Reshaping a minibinder against ribosomal protein bL9

The target was bL9, a protein of the large ribosomal subunit, from Candidatus Vogelbacteria. Its sequence, possibly a single domain, was: MKVILLKNVPRVGERYEIKEVAPGYARNILFRQNLALPVTPENLKKAKTWQAGRERERAGGEELAETAAKKLTGYTLPMLAKASAEGHLFAGLDKNEVVSALTKETGIKLTAEALALAKPIKSLGLHQLSARLTGGREVQFQILVSPEK

The site lay across neighboring strands and their adjoining loops. A helical minibinder of 70 residues supplied the starting sequence: SFILNTVTEVSQIFKENPQPSDHLFRVVKIFLRAMGVSEREIREIIREAGRRVGLSDEYVREMIDRVLAQ

Co-folded model of the target and the binder:
């Protein structure tokens, strides 16, 4: 008999899956413990709604990444750093400093691992950076390092 | 000596950003102020850098006026 799982059931299936099980197991275990529902027209309607809700949550995460990608593409992040008269930074700017500044200026939150920055930035001026966002999308942005007093 | 290099630096910034936004002009203004450039010189540097990369004079003037009017 076919049942709709309400929870993850080991060796049977995951939450909201439709699985075929022995009728005695369904009646005596799954239904009795509120682990599954019988497949009926009404319960199929509910299962479709639950599955659509799960799909919307996943798609929502992808839409947020798309919005961040659009905002970050071609963005120029201003940063301050102490530098010599020749424009060499006394302390390099690393991934953590860039990620922190980006969050402060734009609200975009990246992990340091998302940035393609092999070595700290060591000079004033414009630098090209890339970041790998959720879903494998890669975006290019810039920083403009200005001297700090 | 540093002012001569600032037109070149700003030109490179505009070259990398062929349709600069209000945000980019503000970031460039902050950069030039941090480099010790006077407000009058900032306008001239941005105008000359824009000219070098082919931005229209009207576009650059409009952006400078909007950004400097803060």
């Amino acid at each position: 008999m076919k049942v709709i799982l309400l929870k993850n059931v080991p060796r049977v299936g995951e939450r909201y899956e439709i699985k075929e099980v022995a009728p005695g197991y369904a009646r005596n275990i799954l239904f009795r413990q509120n682990l599954a529902l019988p497949v009926t027209p009404e319960n199929l309607k509910k299962a479709k709604t639950w599955q659509a809700g799960r799909e919307r949550e996943r798609a929502g995460g992808e839409e947020l990444a798309e919005t961040a990608a659009k905002k970050l593409t071609g963005y120029t992040l201003p940063m301050l750093a102490k530098a010599s008269a020749e424009g060499h930074l006394f302390a390099g700017l690393d991934k953590n400093e860039v990620v922190s500044a980006l969050t402060k200026e734009t609200g975009i939150k990246l992990t340091a691992e998302a940035l393609a920055l092999a070595k700290p930035i060591k000079s004033l001026g414009l630098h090209q950076l890339s970041a790998r966002l959720t879903g494998g999308r890669e975006v290019q942005f810039q920083i403009l390092v200005s001297p700090e007093k | 000596s540093f002012i001569l290099n600032t037109v070149t630096e700003v030109s490179q910034i505009f070259k990398e950003n062929p349709q600069p936004s209000d945000h980019l002009f503000r970031v460039v203004k902050i950069f030039l102020r941090a480099m010790g450039v006077s407000e009058r010189e900032i306008r001239e540097i941005i105008r000359e850098a824009g000219r070098r990369v082919g931005l229209s004079d009207e576009y650059v003037r409009e952006m400078i006026d909007r950004v400097l009017a803060q």

Every structure and effect described here came from a computer prediction, not an experiment. Replacements were always made in the binder, and residues numbered above 70 belong to the target.

The binder's first helix placed Ile13 against the target's Leu126 and Leu144, with Glu16 beside Leu126 and Asn17 hydrogen-bonded to Gln142. Its second helix ran from His23, at Tyr75 and Thr76, through Val27 and Phe31, over Leu144, to Ala34 and Met35, at Pro147. Each mutant was compared with the best sequence so far, called the working design.

With Ile13→Tyr, predicted binding got worse. Tyrosine still touched Leu126 and Leu144, so no lost contact accounted for the drop. A broad ring may have fitted these leucines less neatly than isoleucine did. The starting sequence remained the working design.

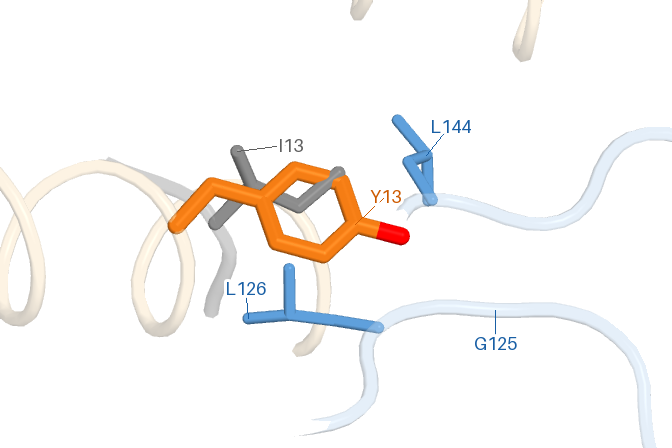
Ile13→Tyr near the target's Gly125, Leu126 and Leu144, with the old side chain gray, the new one orange and target residues blue. These views use one predicted model apiece and draw its polar contacts as dashes; a bond that most other predictions lack is treated as absent in the text.

Glu9→Ala + Phe31→Asp came out far behind the working design in the prediction, with no reliable placement on the target. Glu9 had only grazed Gly125 and Leu126, whereas Phe31 had covered Leu144, Val145 and Ser146. Putting a charge where that ring had been was the likelier problem, though it was not tested separately.

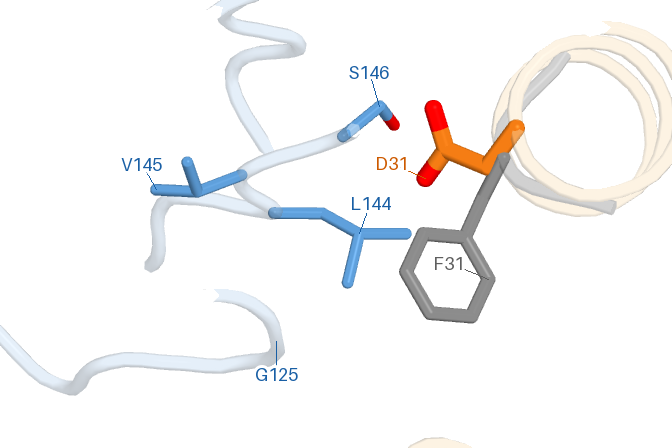
Phe31→Asp, overlaid on the earlier pose, near target Leu144, Val145 and Ser146.

The Asn17→His mutant was predicted to bind far less strongly, and its position was uncertain. Asparagine had formed a hydrogen bond with Gln142. Histidine can also donate and accept hydrogen bonds, but its larger ring perhaps did not fit the same space.

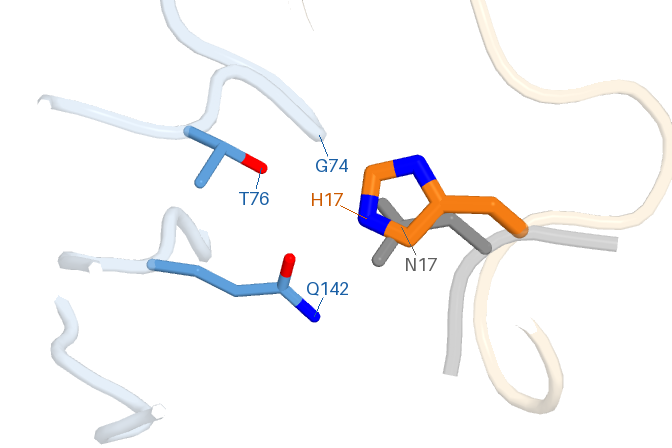
Asn17→His, overlaid on the earlier pose, near target Gly74, Thr76 and Gln142.

The computed effect of Ile13→Trp + Phe31→Leu was highly unfavorable, leaving no trustworthy complex. Both original side chains had touched Leu144. One grew and the other shrank, so staying hydrophobic was evidently not enough.

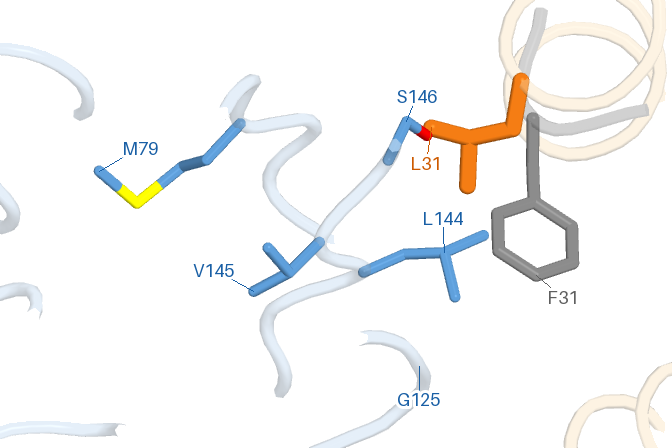
Phe31→Leu, overlaid on the earlier pose, near target Gly125, Leu144 and Ser146.

When Glu9→Asn + Ile13→Val + Val27→Ile + Phe31→Met was applied, predicted binding fell sharply and no dependable pose emerged. Ile13, Val27 and Phe31 had all met Leu144, with Val27 also reaching Pro78. Individually modest changes may have added up to a poor fit, but none could be singled out.

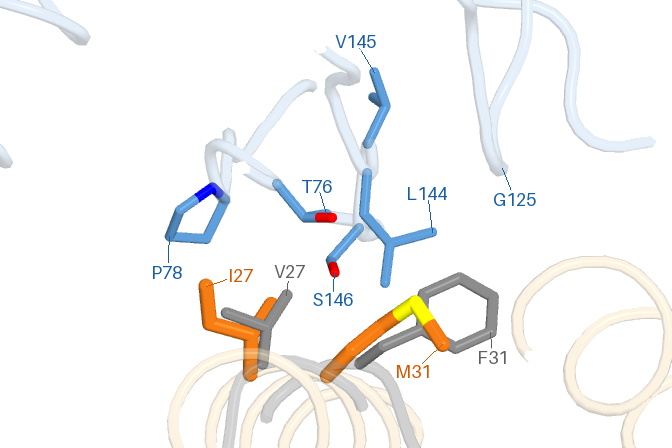
Phe31→Met and Val27→Ile, overlaid on the earlier pose, near target Pro78, Leu144 and Ser146.

In silico, Glu16→Tyr + Val27→Asp greatly lowered affinity, and the binder could not be placed with confidence. Glu16 had rested on Leu126, and Val27 on Pro78 and Leu144. Burying aspartate against nonpolar residues would be costly, although the tyrosine may also have contributed.

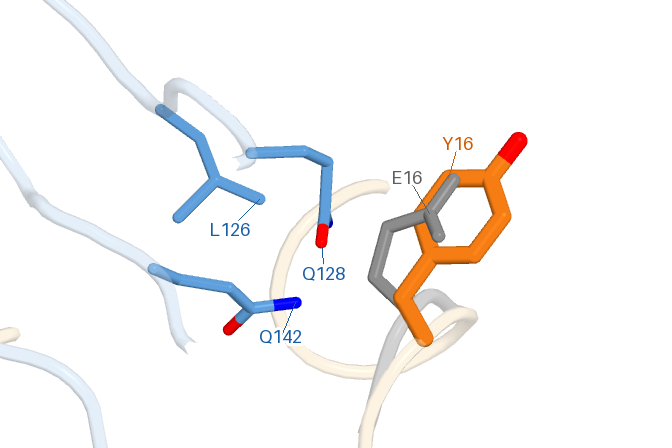
Glu16→Tyr, overlaid on the earlier pose, near target Leu126, Gln128 and Gln142.

For Ala34→Gly + Asp57→Lys, predicted binding got much better, and this became the working design. Alanine had leaned on Pro147, which glycine only brushed, while the backbone of Phe31 gained a hydrogen bond to Ser146. Removing a methyl group may have let the helix settle closer. Position 57, in the fourth helix, had no lasting target contact before or after, but an indirect contribution remained possible.

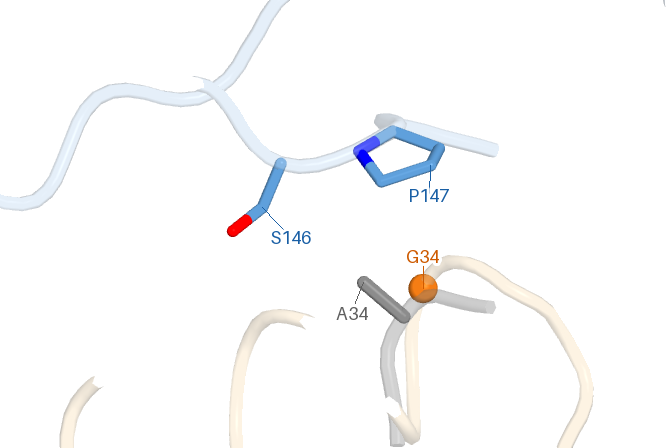
Ala34→Gly near target Ser146 and Pro147.

Asn17→Ala + Phe31→Leu finished far behind this new working design in the model, without a credible binding mode. Alanine could not reproduce the side-chain hydrogen bond to Gln142, and leucine replaced the ring that lay over Gly125, Leu144 and Ser146. Either loss could have been responsible.

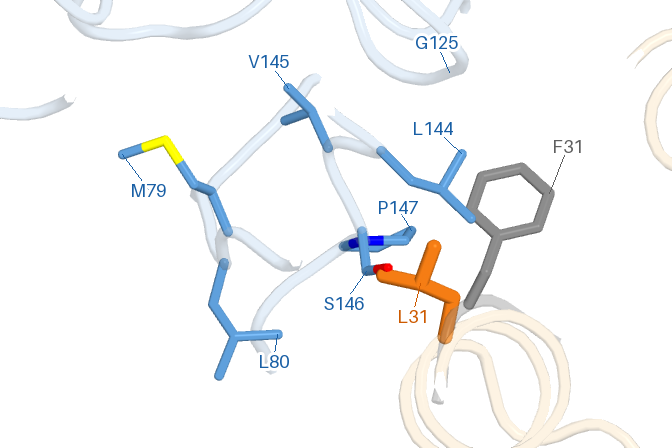
Phe31→Leu, overlaid on the earlier pose, near target Gly125, Leu144, Ser146 and Pro147.

The Phe31→Tyr mutant probably bound less strongly, according to the prediction. Its ring still met Leu144 and Ser146, but lost Gly125 and the backbone hydrogen bond. Elsewhere, binder Glu9 bonded to the Leu126 backbone and Arg26 formed a salt bridge with Glu105, while Glu16, Asn17 and Leu24 lost contacts. An added hydroxyl thus appeared enough to shift the interface, and the mutant was dropped.

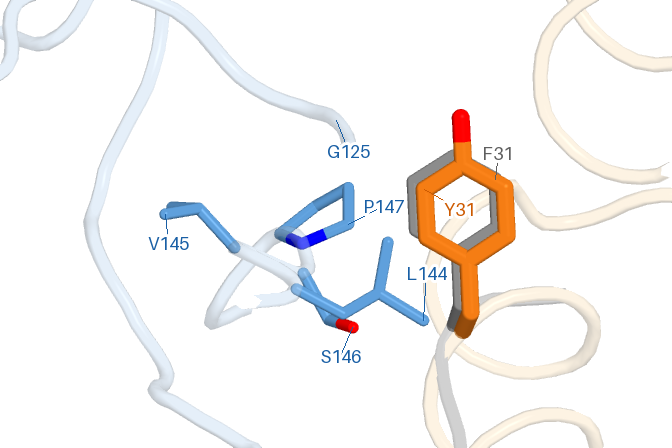
Phe31→Tyr near target Gly125, Leu144 and Ser146.

The modelled effect of Ile13→Met + Met35→Ile was strongly unfavorable. Position 13 still touched both leucines, and position 35 still touched Pro147. However, Asn17 switched from Gln142 to the Gly74 backbone, Glu16 left Leu126, and the bond between Phe31 and Ser146 disappeared. Exchanging branched and unbranched side chains may have nudged the helices out of position.

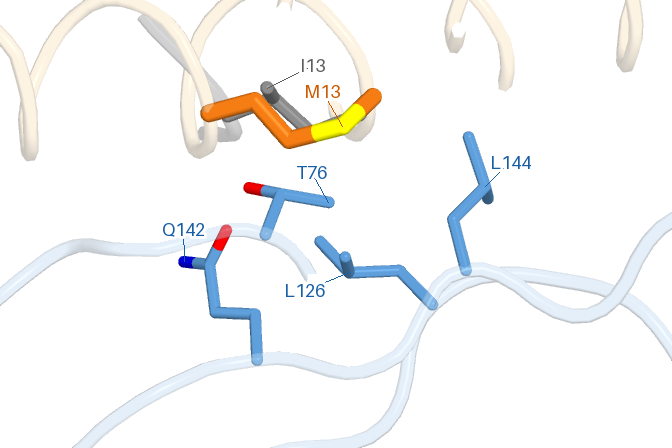
Ile13→Met, with the old binder overlaid on the new pose, near target Leu126, Gln142 and Leu144.

On applying Ile13→Trp + Glu16→Ala + Leu24→Ser + Phe31→Val, computed binding dropped steeply and no convincing arrangement remained. Glu16 had by then been hydrogen-bonding to Gln128, and Leu24 had lain against Thr76. Trimming both while altering the hydrophobic pair at Leu144 changed too much to identify a cause.

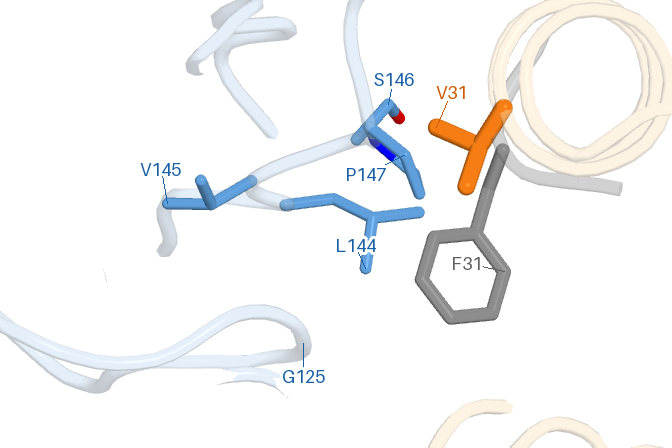
Phe31→Val, overlaid on the earlier pose, near target Gly125, Leu144 and Ser146.

In silico, His23→Ser lowered affinity substantially. Histidine had lain against Tyr75 and hydrogen-bonded to both it and the Thr76 backbone, whereas serine made no lasting contact. Binder Glu9 and Gln12 gained contacts at Leu126, but Glu16, Asn17 and Val27 lost contacts. The polar ring seemed to help locate the second helix.

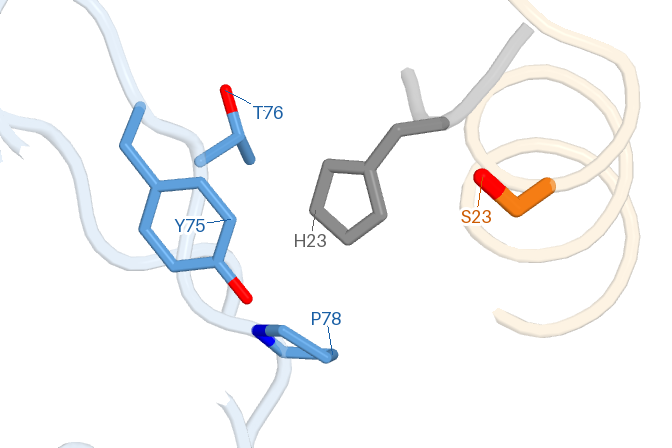
His23→Ser near target Tyr75, Thr76 and Pro78.

As for Ile13→Trp + Asn17→Gly + His23→Ile + Arg33→Gln, predicted binding got much worse, and the pose was unresolved. Arg33 had no regular target partner. The other replacements removed side chains that hydrogen-bonded to Gln142, Tyr75 and Thr76 and added bulk beside the leucines, offering several plausible causes.

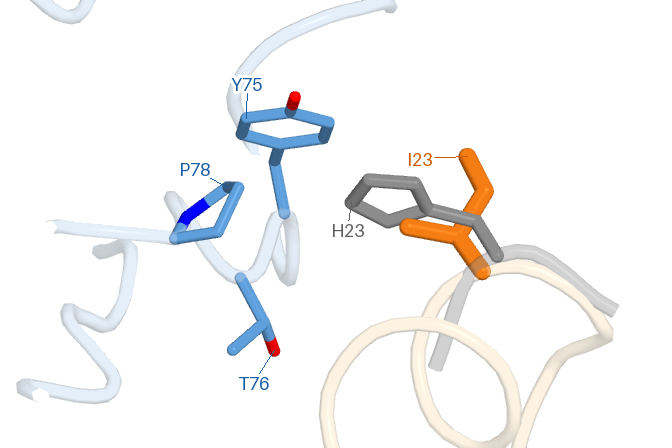
His23→Ile, overlaid on the earlier pose, near target Tyr75, Thr76 and Pro78.

Phe14→Tyr came out ahead in the prediction and became the working design. Neither ring touched the target consistently, so direct contacts did not explain the gain. The first helix appeared to shift: binder Phe2 reached Leu124 and Gly125, and Glu9 settled against Leu126, while Ile13 left both leucines and Glu16 left Leu126.

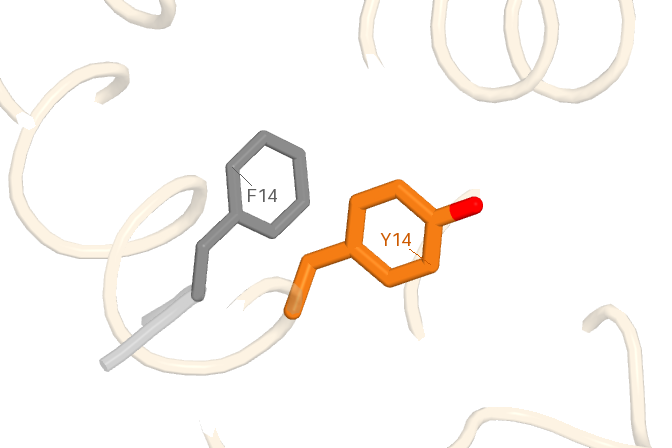
Phe14→Tyr, with the old binder overlaid on the new pose and no target residue close enough to draw.

The Pro18→Val + Gln19→Arg + Val27→Ile + Val37→Ala mutant was predicted to bind more strongly and was carried forward. Loop positions 18 and 37 remained without stable target contacts. Unlike glutamine, Arg19 reached the target, lying along Gly74 and Tyr75 and hydrogen-bonding to the backbones of Lys71 and Thr73. Arginine's length and hydrogen-bond donors suit such exposed carbonyls. Ile27 kept Pro78 and Leu144 and added Thr76.

Elsewhere in that mutant, Tyr14 bonded to the Thr76 backbone and Val10 met Thr76 and Leu126. Leu24 left Thr76, and the hydrogen bonds from His23 to Tyr75 and Phe31 to Ser146 were lost. No replacement could claim the gain alone, and Val27→Ile had also appeared in an earlier, much poorer combination.

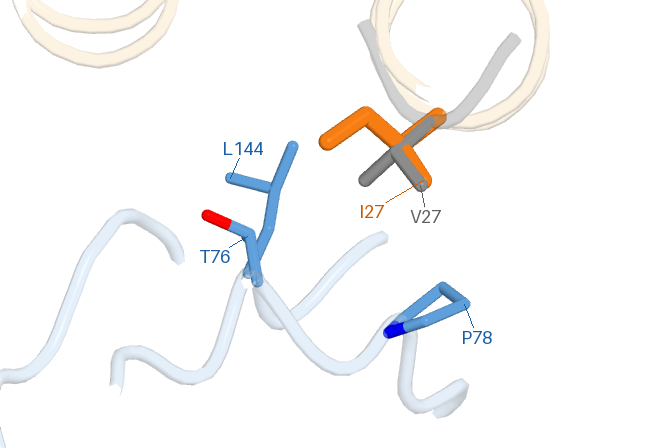
Val27→Ile near target Thr76, Pro78 and Leu144.

The predicted effect of Glu9→Ile + Arg26→His + Ile27→Ser + Met35→Asn was highly unfavorable, with no reliable pose. In the working design, Glu9 touched Leu126, Arg26 paired with Glu105, and Met35 covered Leu124 and Pro147. Shortening the arginine while making positions 27 and 35 polar probably sacrificed both the salt bridge and nonpolar burial. The mutant was set aside.

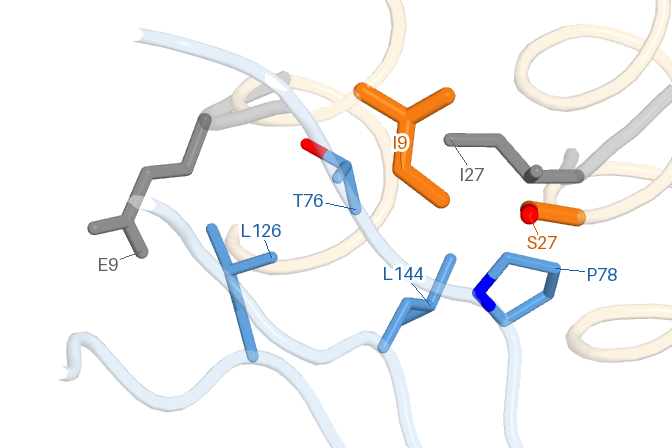
Ile27→Ser and Glu9→Ile, overlaid on the earlier pose, near target Thr76, Pro78, Leu126 and Leu144.

The best design therefore carried Phe14→Tyr + Pro18→Val + Gln19→Arg + Val27→Ile + Ala34→Gly + Val37→Ala + Asp57→Lys. It was predicted to bind far better than the start, with a confidently modelled interface. Its sequence was: SFILNTVTEVSQIYKENVRPSDHLFRIVKIFLRGMGASEREIREIIREAGRRVGLSKEYVREMIDRVLAQ

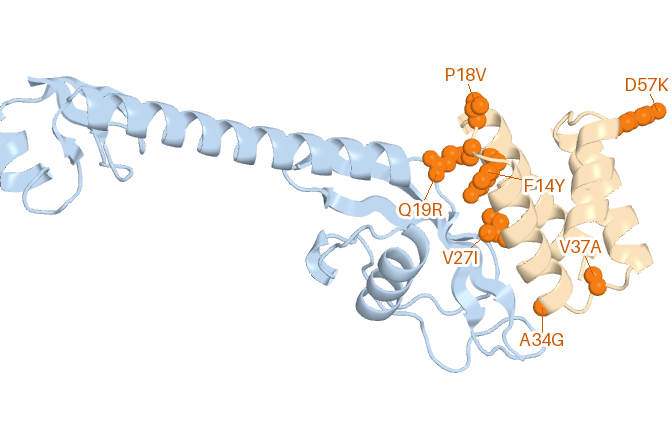
The final complex, with the target pale blue, the binder pale orange and side chains differing from the start as orange spheres.

Overall, the predictions favored a closely fitted nonpolar center: binder Ile27 and Phe31 over the target's Pro78 and Leu144, Met35 at Leu124 and Pro147, and Phe2 and Val10 along the Leu124–Leu126 stretch. At the edge, they favored Tyr14 and Arg19 reaching target backbone, His23 against Tyr75, and Arg26 opposite Glu105. Glycine at 34 was favored too, though only tested alongside Lys57. Ile13 and Asn17 were best retained, even though they ended up beside different partners, Gln142 and Gly74.

The predictions argued against tyrosine at 13 or 31, histidine at 17 and serine at 23, each tested alone. With less certainty, because the evidence came from combinations, they also disfavored smaller or non-aromatic side chains at 31 and polar or charged ones at 27, 31 and 35.